How can a small protein grip a surface where exposed hydrocarbon lies right beside charged and polar groups? That is the problem at this site on a Streptomyces two-component system regulator, where helices bearing leucine, alanine and proline are bordered by loops bearing aspartate, glutamate and lysine.

Target sequence: MPIKVLIADGHALARLGLLTLLSSAPGLRAVGEAADSDGARALAAAHSPDVILMDISLPHLGGIATTQHIVEAAPARPPRVIVTASEVSDEEIQSALRVGAAGILLKDTSPQKTIASISAVATGDMAFSPSVMERLINAYTYRATATETAGSTLAMLTMRETEVLRHVAKGRSNSAIARELKISEATVKTHLNRAMTKLGITSRAQAVALGYECGLVVPSQPHAVA

The starting design, a helical minibinder of 91 residues: SNLTKKEEEKLENKKTKKVLKKMYKILEKLVGDLKPGEALTEDQLQEVEKEVDKSDMSDQDKFNAKQQFRILADFGLDPFEEVVKSMDHLN

A model of the two together, with the target as the first chain:
């Protein structure tokens, strides 16, 4: 079965480009297009897409808030959301990851890289444009250099805390982690808070960066394209 | 403008049709007769991107048009034209 993709972008020409891209990729299939937050939410509910390409400036609520609503509405099997943008701030990167985005791609990403990123995200990986990935790595590396080495910090985590951190680094929500590990969401939150305190980090963006740097998540993403 | 959602979508579709017309004119002028499945060469892509930059399109429309021409360079005309025909709100 091809990967079901929903496109959410307020600009009709941008949606046309993404539809054209998807029609050129045999393993991907567009199941709908939305011009605003209400449309994106309705089509996500109706078609249960595997991946959503979500413009950060989507009319009405914006892409980040719309992602939050869609993920919360499908807690058992939330769609994997790639936020797209012409540019992003550090706050927007953190907010997108906080609401459960599985990736962030800049709109100048090549067609081949976009197809590869959709496929990778559909199988459980994260996808980031090179400059976004660099900012994630720099944010973690700068903090770690100022306090302690990541290797010795990981040794302080319990087995459960490490498992929770690995799933967070893969972009899974607390409810999805709870279901996978057969524990309550409250317990997931407790494990995550303890892990982040021991690691000296304060955001899920830092947890994602740490997961890739320390090998908790095996990267499969193309590294460079523009 | 304080348009309703339906009025905003209709206006956006009208603007999009104008941009598509400009893109087809640029393609026809600079590239001519691409055969089915043919892609733009790198030289042709540079030429059409220069023409987009000289146009009176908005910065967002110029960006989107150039992305479309990159897709044409990679995959040729057939997927683009097929999608355009399938989009009822553009036709």
């Amino acid at each position: 079965m091809p990967i079901k993709v929903l496109i959410a972008d307020g600009h009709a020409l941008a949606r046309l480009g993404l539809l054209t891209l998807l029609s050129s990729a045999p393993g991907l299939r567009a199941v709908g297009e939305a011009a605003d937050s209400d449309g994106a939410r309705a089509l996500a509910a109706a078609h249960s897409p595997d991946v959503i390409l979500m413009d950060i400036s989507l009319p009405h609520l914006g892409g980040i808030a719309t992602t939050q609503h869609i993920v919360e509405a499908a807690p058992a099997r939330p769609p994997r959301v790639i936020v797209t943008a012409s540019e992003v701030s550090d706050e927007e990167i953190q907010s997108a990851l906080r609401v459960g985005a599985a990736g962030i791609l800049l709109k100048d990403t090549s067609p081949q890289k976009t197809i590869a990123s959709i496929s990778a995200v559909a199988t459980g990986d994260m996808a980031f444009s090179p400059s976004v990935m660099e900012r994630l790595i720099n944010a973690y590396t700068y903090r770690a250099t100022a306090t302690e080495t990541a290797g010795s910090t990981l040794a302080m985590l319990t087995m459960r805390e490490t498992e929770v951190l690995r799933h967070v680094a893969k972009g899974r929500s607390n409810s999805a982690i709870a279901r996978e590990l057969k524990i309550s969401e409250a317990t997931v939150k407790t494990h995550l808070n303890r892990a982040m305190t021991k690691l000296g980090i304060t955001s899920r963006a830092q947890a994602v960066a740490l997961g890739y740097e320390c090998g908790l998540v095996v990267p499969s993403q193309p590294h460079a394209v523009a | 403008s304080n348009l309703t959602k339906k009025e905003e979508e209709k206006l956006e579709n009208k603007k999009t049709k104008k941009v598509l017309k400009k893109m087809y004119k640029i393609l026809e002028k600079l590239v001519g007769d691409l055969k089915p499945g043919e892609a733009l060469t790198e030289d042709q892509l540079q030429e059409v991107e220069k023409e987009v930059d000289k146009s009176d399109m908005s910065d967002q429309d110029k960006f989107n048009a150039k992305q479309q021409f990159r897709i044409l360079a990679d995959f040729g005309l057939d997927p683009f034209e097929e999608v355009v025909k399938s989009m009822d709100h553009l036709n």

All structures and binding outcomes here are computed predictions, and none comes from an experiment. Each candidate adds mutations to the template, meaning the best design so far, and is compared with it. Mutations always refer to the binder.

What does D61N, which removes a negative charge from binder helix 3, do?

Prediction: It is computed to be neutral. Aspartate and asparagine both only graze target L13, so this charge seems to matter little. Binder R70 gains contact with target P111, but the template stays.

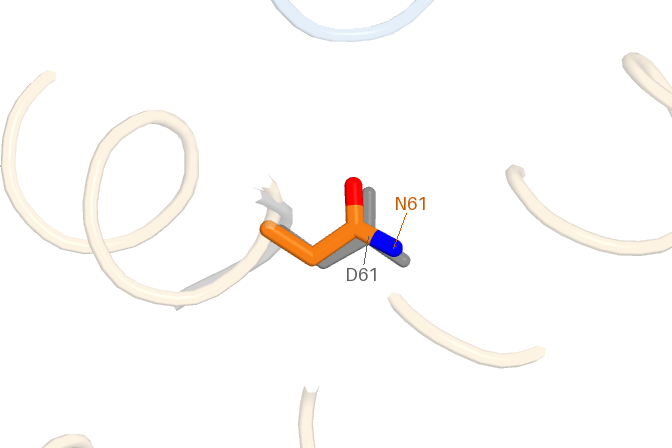
Close-up of D61N, with the old side chain gray and the new one orange; target residues, blue in close-ups, are too distant to be drawn here. Each close-up shows one of several predicted models, with close polar atoms joined by dashes; the description keeps to bonds found in a majority of the models.

How does Q67E+D74P, also in helix 3, fare?

Prediction: The pair is computed to be strongly unfavorable. In the template, binder Q67 hydrogen-bonds to the backbone of target K107, and binder D74 brushes target P111 and Q112. The candidate cannot be placed reliably on the target. Glutamate may be repelled by target D108, and proline may disrupt the helix, but their effects cannot be separated.

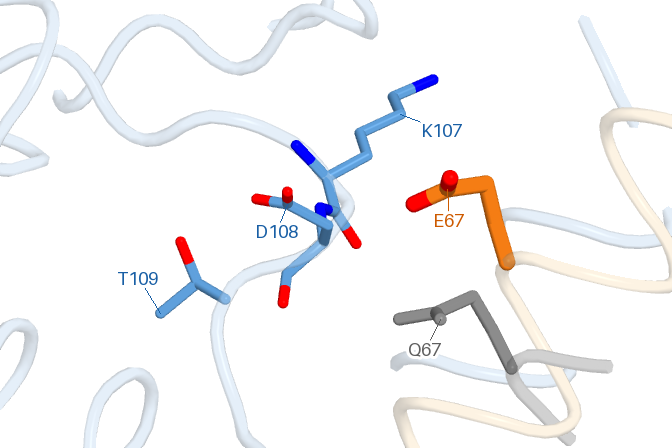
Q67E, with target K107, D108 and T109.

What if helix 1 receives M23Q?

Prediction: This mutation is computed to be strongly unfavorable. Binder M23 rests against target L13, and with glutamine no dependable binding arrangement emerges. The side chains are similar in length, so the likely problem is a polar amide in a nonpolar setting.

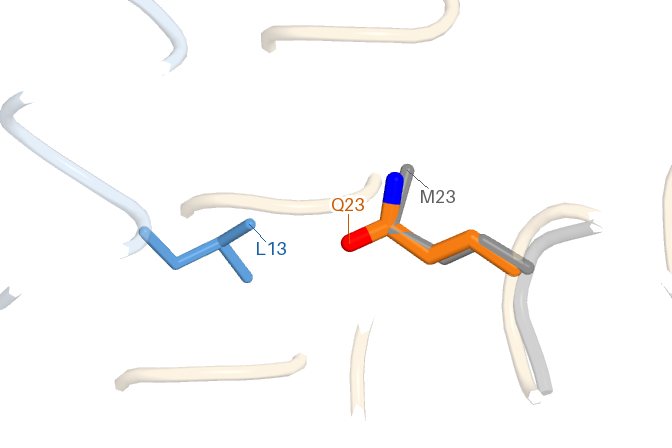
M23Q, with target L13.

Does adding a charge to helix 3 through N64D matter?

Prediction: The change is computed to be neutral and is not kept. Either residue packs against target L13 and A14, as suits their similar shapes. Elsewhere, binder Q68 gains a hydrogen bond to target T20, while binder F80 and V84 lose target L16.

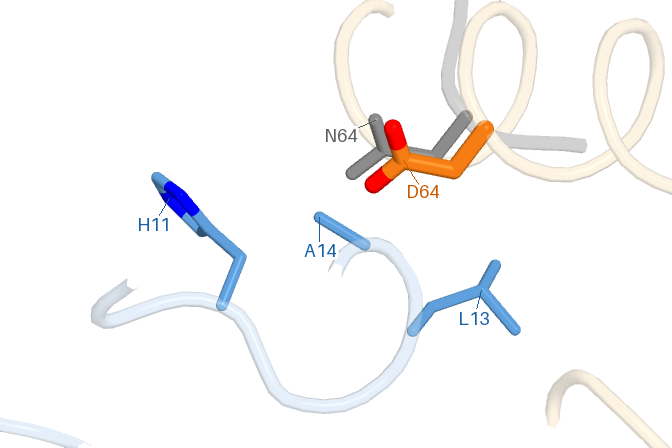
N64D, with target H11, L13 and A14.

What comes of trading a ring for a branched chain with F63L?

Prediction: The result is computed to be neutral. Binder F63, in helix 3, lies against target K107, whereas leucine only skims target S86. This template apparently tolerates losing the ring's contact.

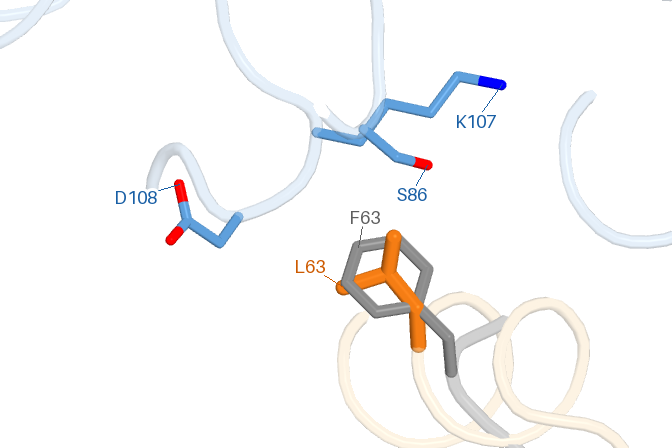
F63L, with target S86, K107 and D108.

How does K5Y+Q60L, spanning helices 1 and 3, compare?

Prediction: Together they are computed to make little difference. Binder K5 forms salt bridges with target D36 and D38, while tyrosine instead packs against target H60. Binder position 60 touches target H11 either way. Exposed salt bridges often contribute little because water competes for the charges, which may apply here.

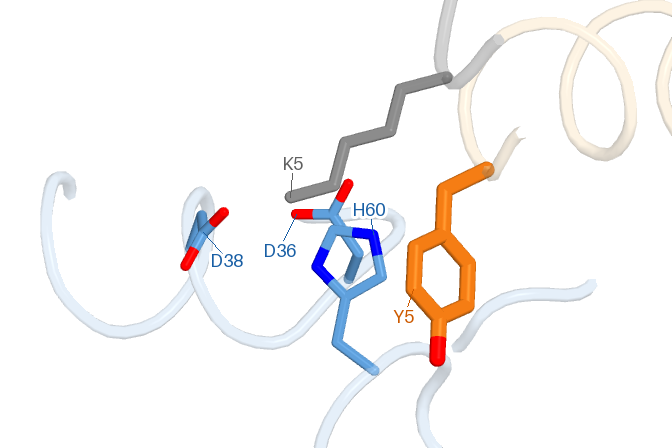
K5Y, with target D36, D38 and H60.

What is the effect of V19S+R70H?

Prediction: This candidate is computed to be unfavorable. Binder V19 in helix 1 meets target L13, and binder R70 in helix 3 just reaches target D108. After mutation, the binder's placement is uncertain. Serine may weaken the nonpolar cover over the leucine, though histidine could also be responsible.

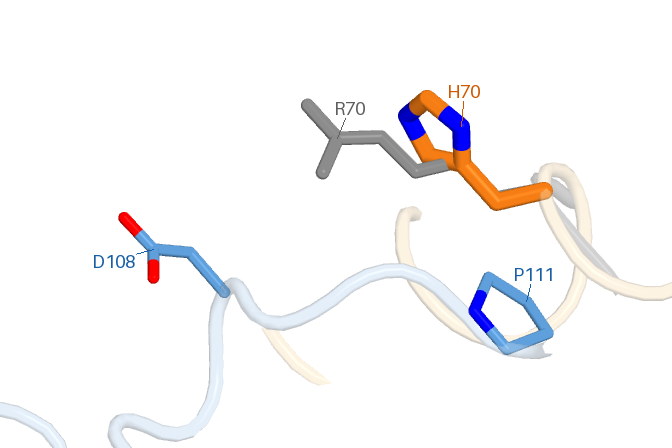
R70H, with target D108 and P111.

What happens in helix 3 with N64D+Q68F?

Prediction: The combination is computed to be favorable and becomes the template. Binder D64 retains the contacts with target A14 and L13. Binder F68 covers target L13, L16 and G17, as glutamine does, and also reaches target T20.

Since N64D alone is neutral, phenylalanine probably supplies the gain. Glycine has no side chain, so target G17 leaves room among the leucines that a flat, nonpolar ring can fill. The improvement comes even though binder E12 and Q67 lose their hydrogen bonds to the target backbone.

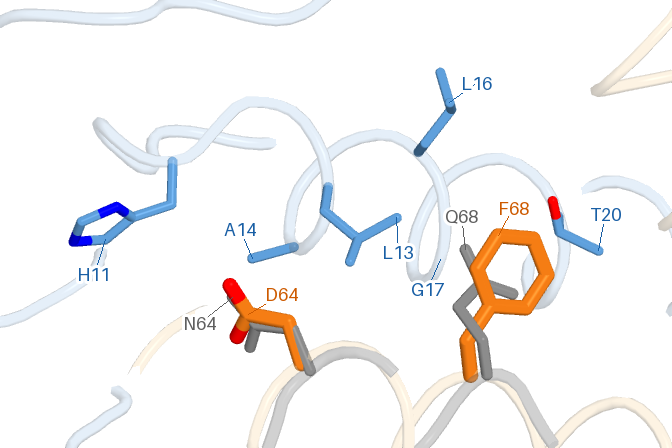
N64D+Q68F, with target H11, L13, A14, L16, G17 and T20.

How does this template respond to F63H?

Prediction: Histidine is computed to be unfavorable. Both rings contact target K107, and binder Q67 even recovers its hydrogen bond there, so the contacts do not explain the result. Perhaps the smaller, more polar ring suits lysine's hydrocarbon stem less well.

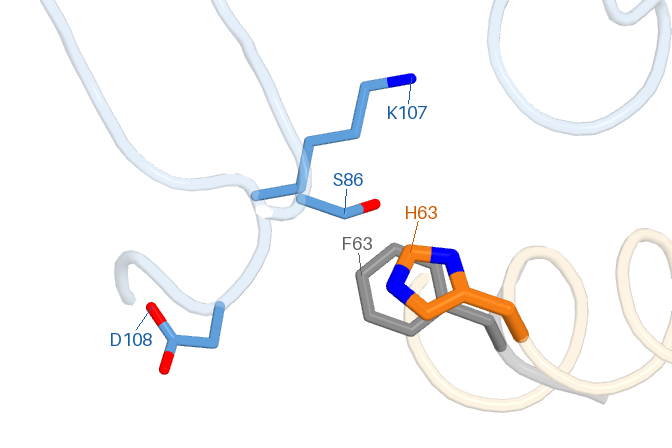
F63H, with target S86, K107 and D108.

What about M23L+D74E, in helices 1 and 3?

Prediction: These mutations are computed to be favorable, and both are carried forward. Binder L23 stays nonpolar but only lightly touches target L13 and L16, while binder V19 picks up target L13. Binder E74 keeps aspartate's packing against target P111 and Q112 and adds a hydrogen bond to the latter. Glutamate's longer reach is a plausible benefit, although neither mutation is tested alone.

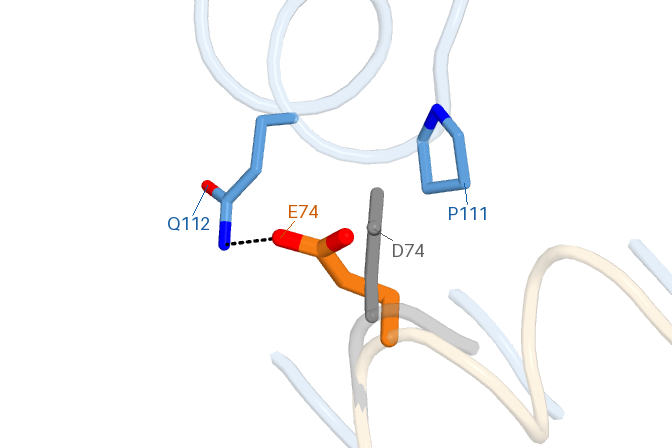
D74E, with target P111 and Q112.

What does a flexible side chain do in F63M?

Prediction: Methionine is computed to be unfavorable. It contacts target S86 in place of target K107 and D108, and binder F75 loses target P111 and Q112. Leaving the lysine may be costly, but leucine does so harmlessly in the starting design, so any preference for phenylalanine seems to depend on context.

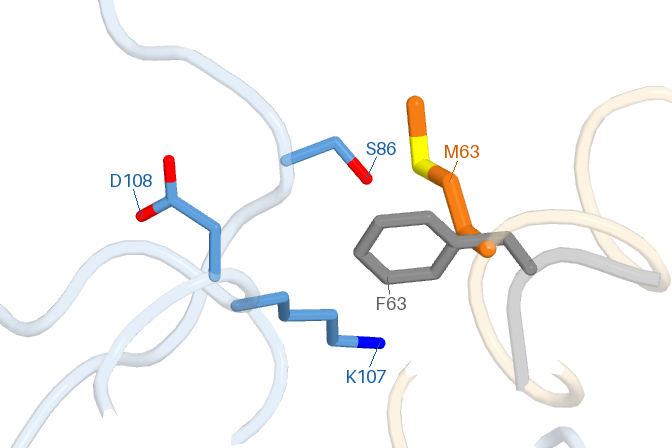
F63M, with target S86, K107 and D108.

How is a positive charge received in Q67R?

Prediction: The mutation is computed to be unfavorable. Binder Q67 now only skirts target K107 and D108. Arginine packs against that lysine and hydrogen-bonds to its backbone, but also brings two positive charges together. Repulsion may offset the new contacts, and binder F68 also loses target T20.

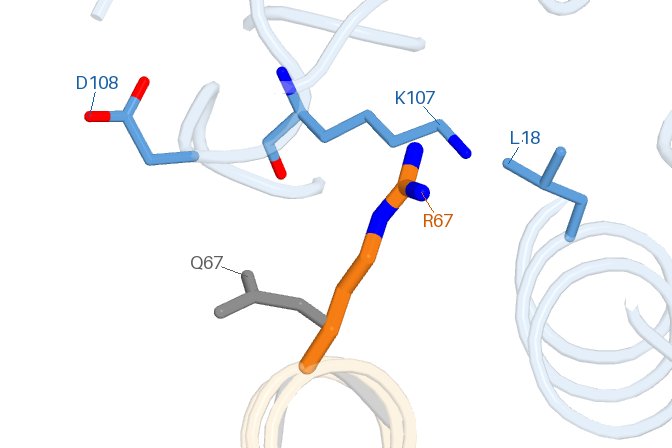
Q67R, with target L18, K107 and D108.

What follows from introducing two amides with L20N+I71Q?

Prediction: The outcome is computed to be strongly unfavorable. Binder L20 in helix 1 contacts target L16, and binder I71 in helix 3 sits among target G17, T20, L21 and P111. No trustworthy complex is obtained after mutation. Burying amides without hydrogen-bond partners is costly, which could be the trouble at either position.

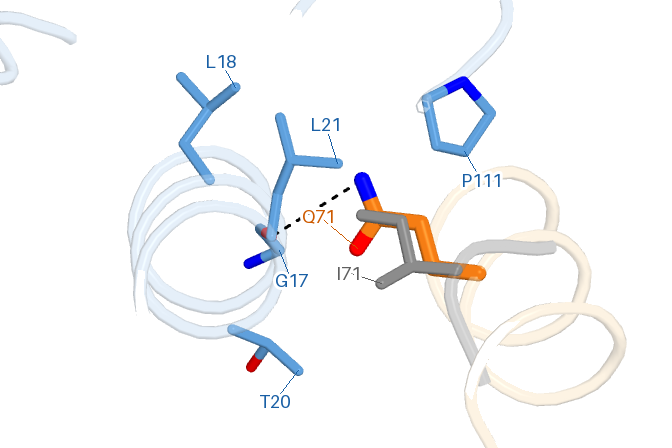
I71Q, with target G17, L18, T20, L21 and P111.

What does F75L, a smaller nonpolar residue in helix 3, bring?

Prediction: Leucine is computed to be strongly favorable and joins the template. Binder F75 spans target S24, P111, Q112 and I115, whereas leucine keeps only S24 and P111. The binder shifts: its F68 regains target L13, its E74 makes a backbone hydrogen bond with target Q112, and its S86 in helix 4 reaches target L16. Some contacts are lost, including those of binder F68 and I71 with target T20. The smaller side chain may let the whole binder seat better, a reminder that one residue's spread of contacts is a poor guide to overall fit.

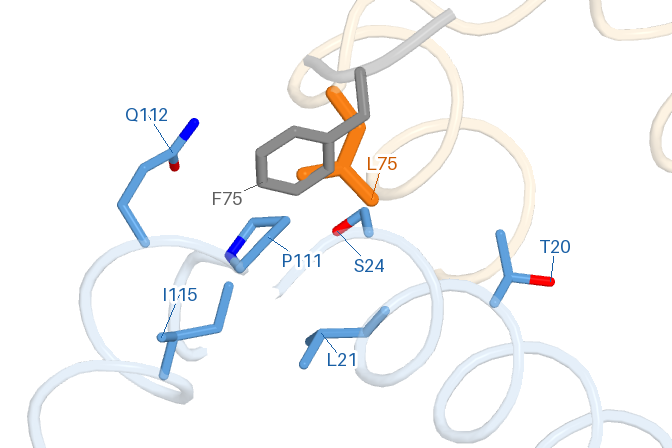
F75L, with target T20, L21, S24, P111, Q112 and I115.

How does Q67R+F80K behave on this template?

Prediction: The pair is computed to be neutral, leaving the template unchanged. Binder position 67 exchanges contact with target D108 for packing and a hydrogen bond at target K107, again with like charges close together. Binder position 80, in helix 4, has no lasting target contact either way. Either the shifted template or F80K might explain why arginine shows no net penalty here.

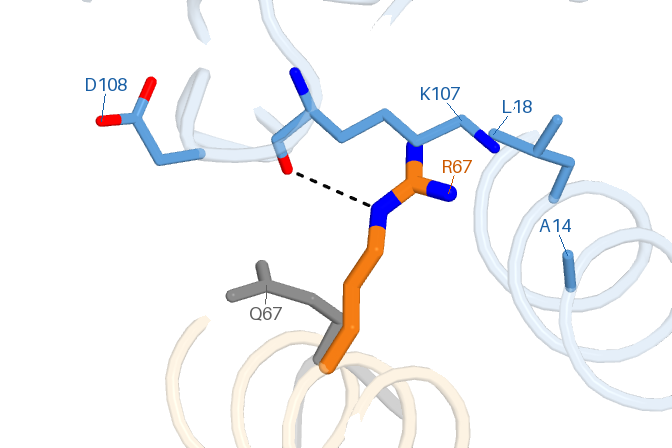
Q67R, with target A14, L18, K107 and D108.

What results from enlarging two helix 3 residues with A65R+I71F?

Prediction: This is computed to be unfavorable. Binder R65 presses on target L13, which alanine scarcely reaches, and binder F71 adds target L21 to its contacts with target G17 and P111. Binder L75 moves from target S24 to T20. A charge beside leucine or crowding by the ring could each be the cause.

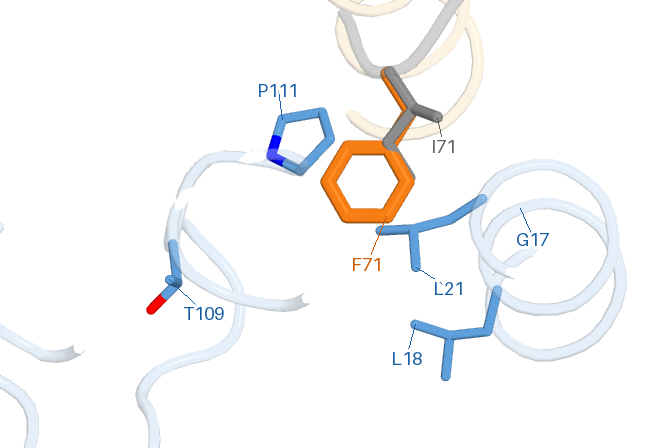
I71F, with target G17, L18, L21, T109 and P111.

The best design overall carries M23L+N64D+Q68F+D74E+F75L. It is computed to be far more favorable than the start, and its interface is predicted with confidence.

Final sequence: SNLTKKEEEKLENKKTKKVLKKLYKILEKLVGDLKPGEALTEDQLQEVEKEVDKSDMSDQDKFDAKQFFRILAELGLDPFEEVVKSMDHLN

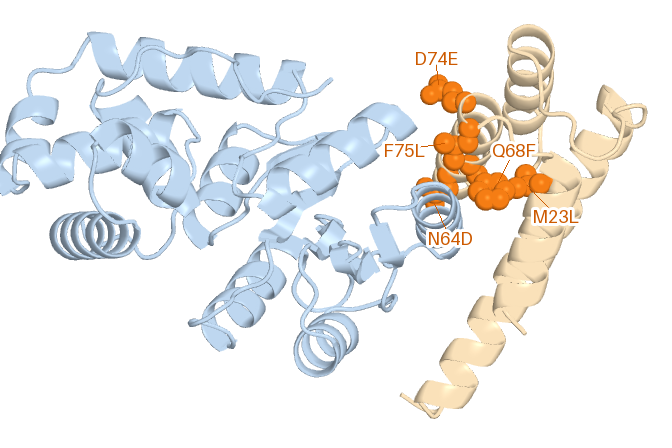
The whole final complex, with the target pale blue, the binder pale orange and side chains that differ from the start as orange spheres.

The predictions favor a binder that lays a nonpolar face of helix 3 across the target. That means an aromatic ring at binder position 68 over target L13, L16 and G17, isoleucine at binder 71 against target G17 and P111, and leucine in preference to phenylalanine at binder 75, beside target S24 and P111. Around this core, binder E74 hydrogen-bonds with target Q112, binder F63 lies on target K107, and binder 64 accepts asparagine or aspartate. From helix 4, binder S86 and H89 cover target L16, with the histidine also hydrogen-bonding to target E33.

The predictions also favor keeping binder position 23 nonpolar and avoiding histidine or methionine at binder 63, and they show no benefit from a charge at binder 67. On the weaker evidence of paired mutations, they discourage polar residues at binder 19, 20 and 71, proline at 74, and added bulk at 65 and 71.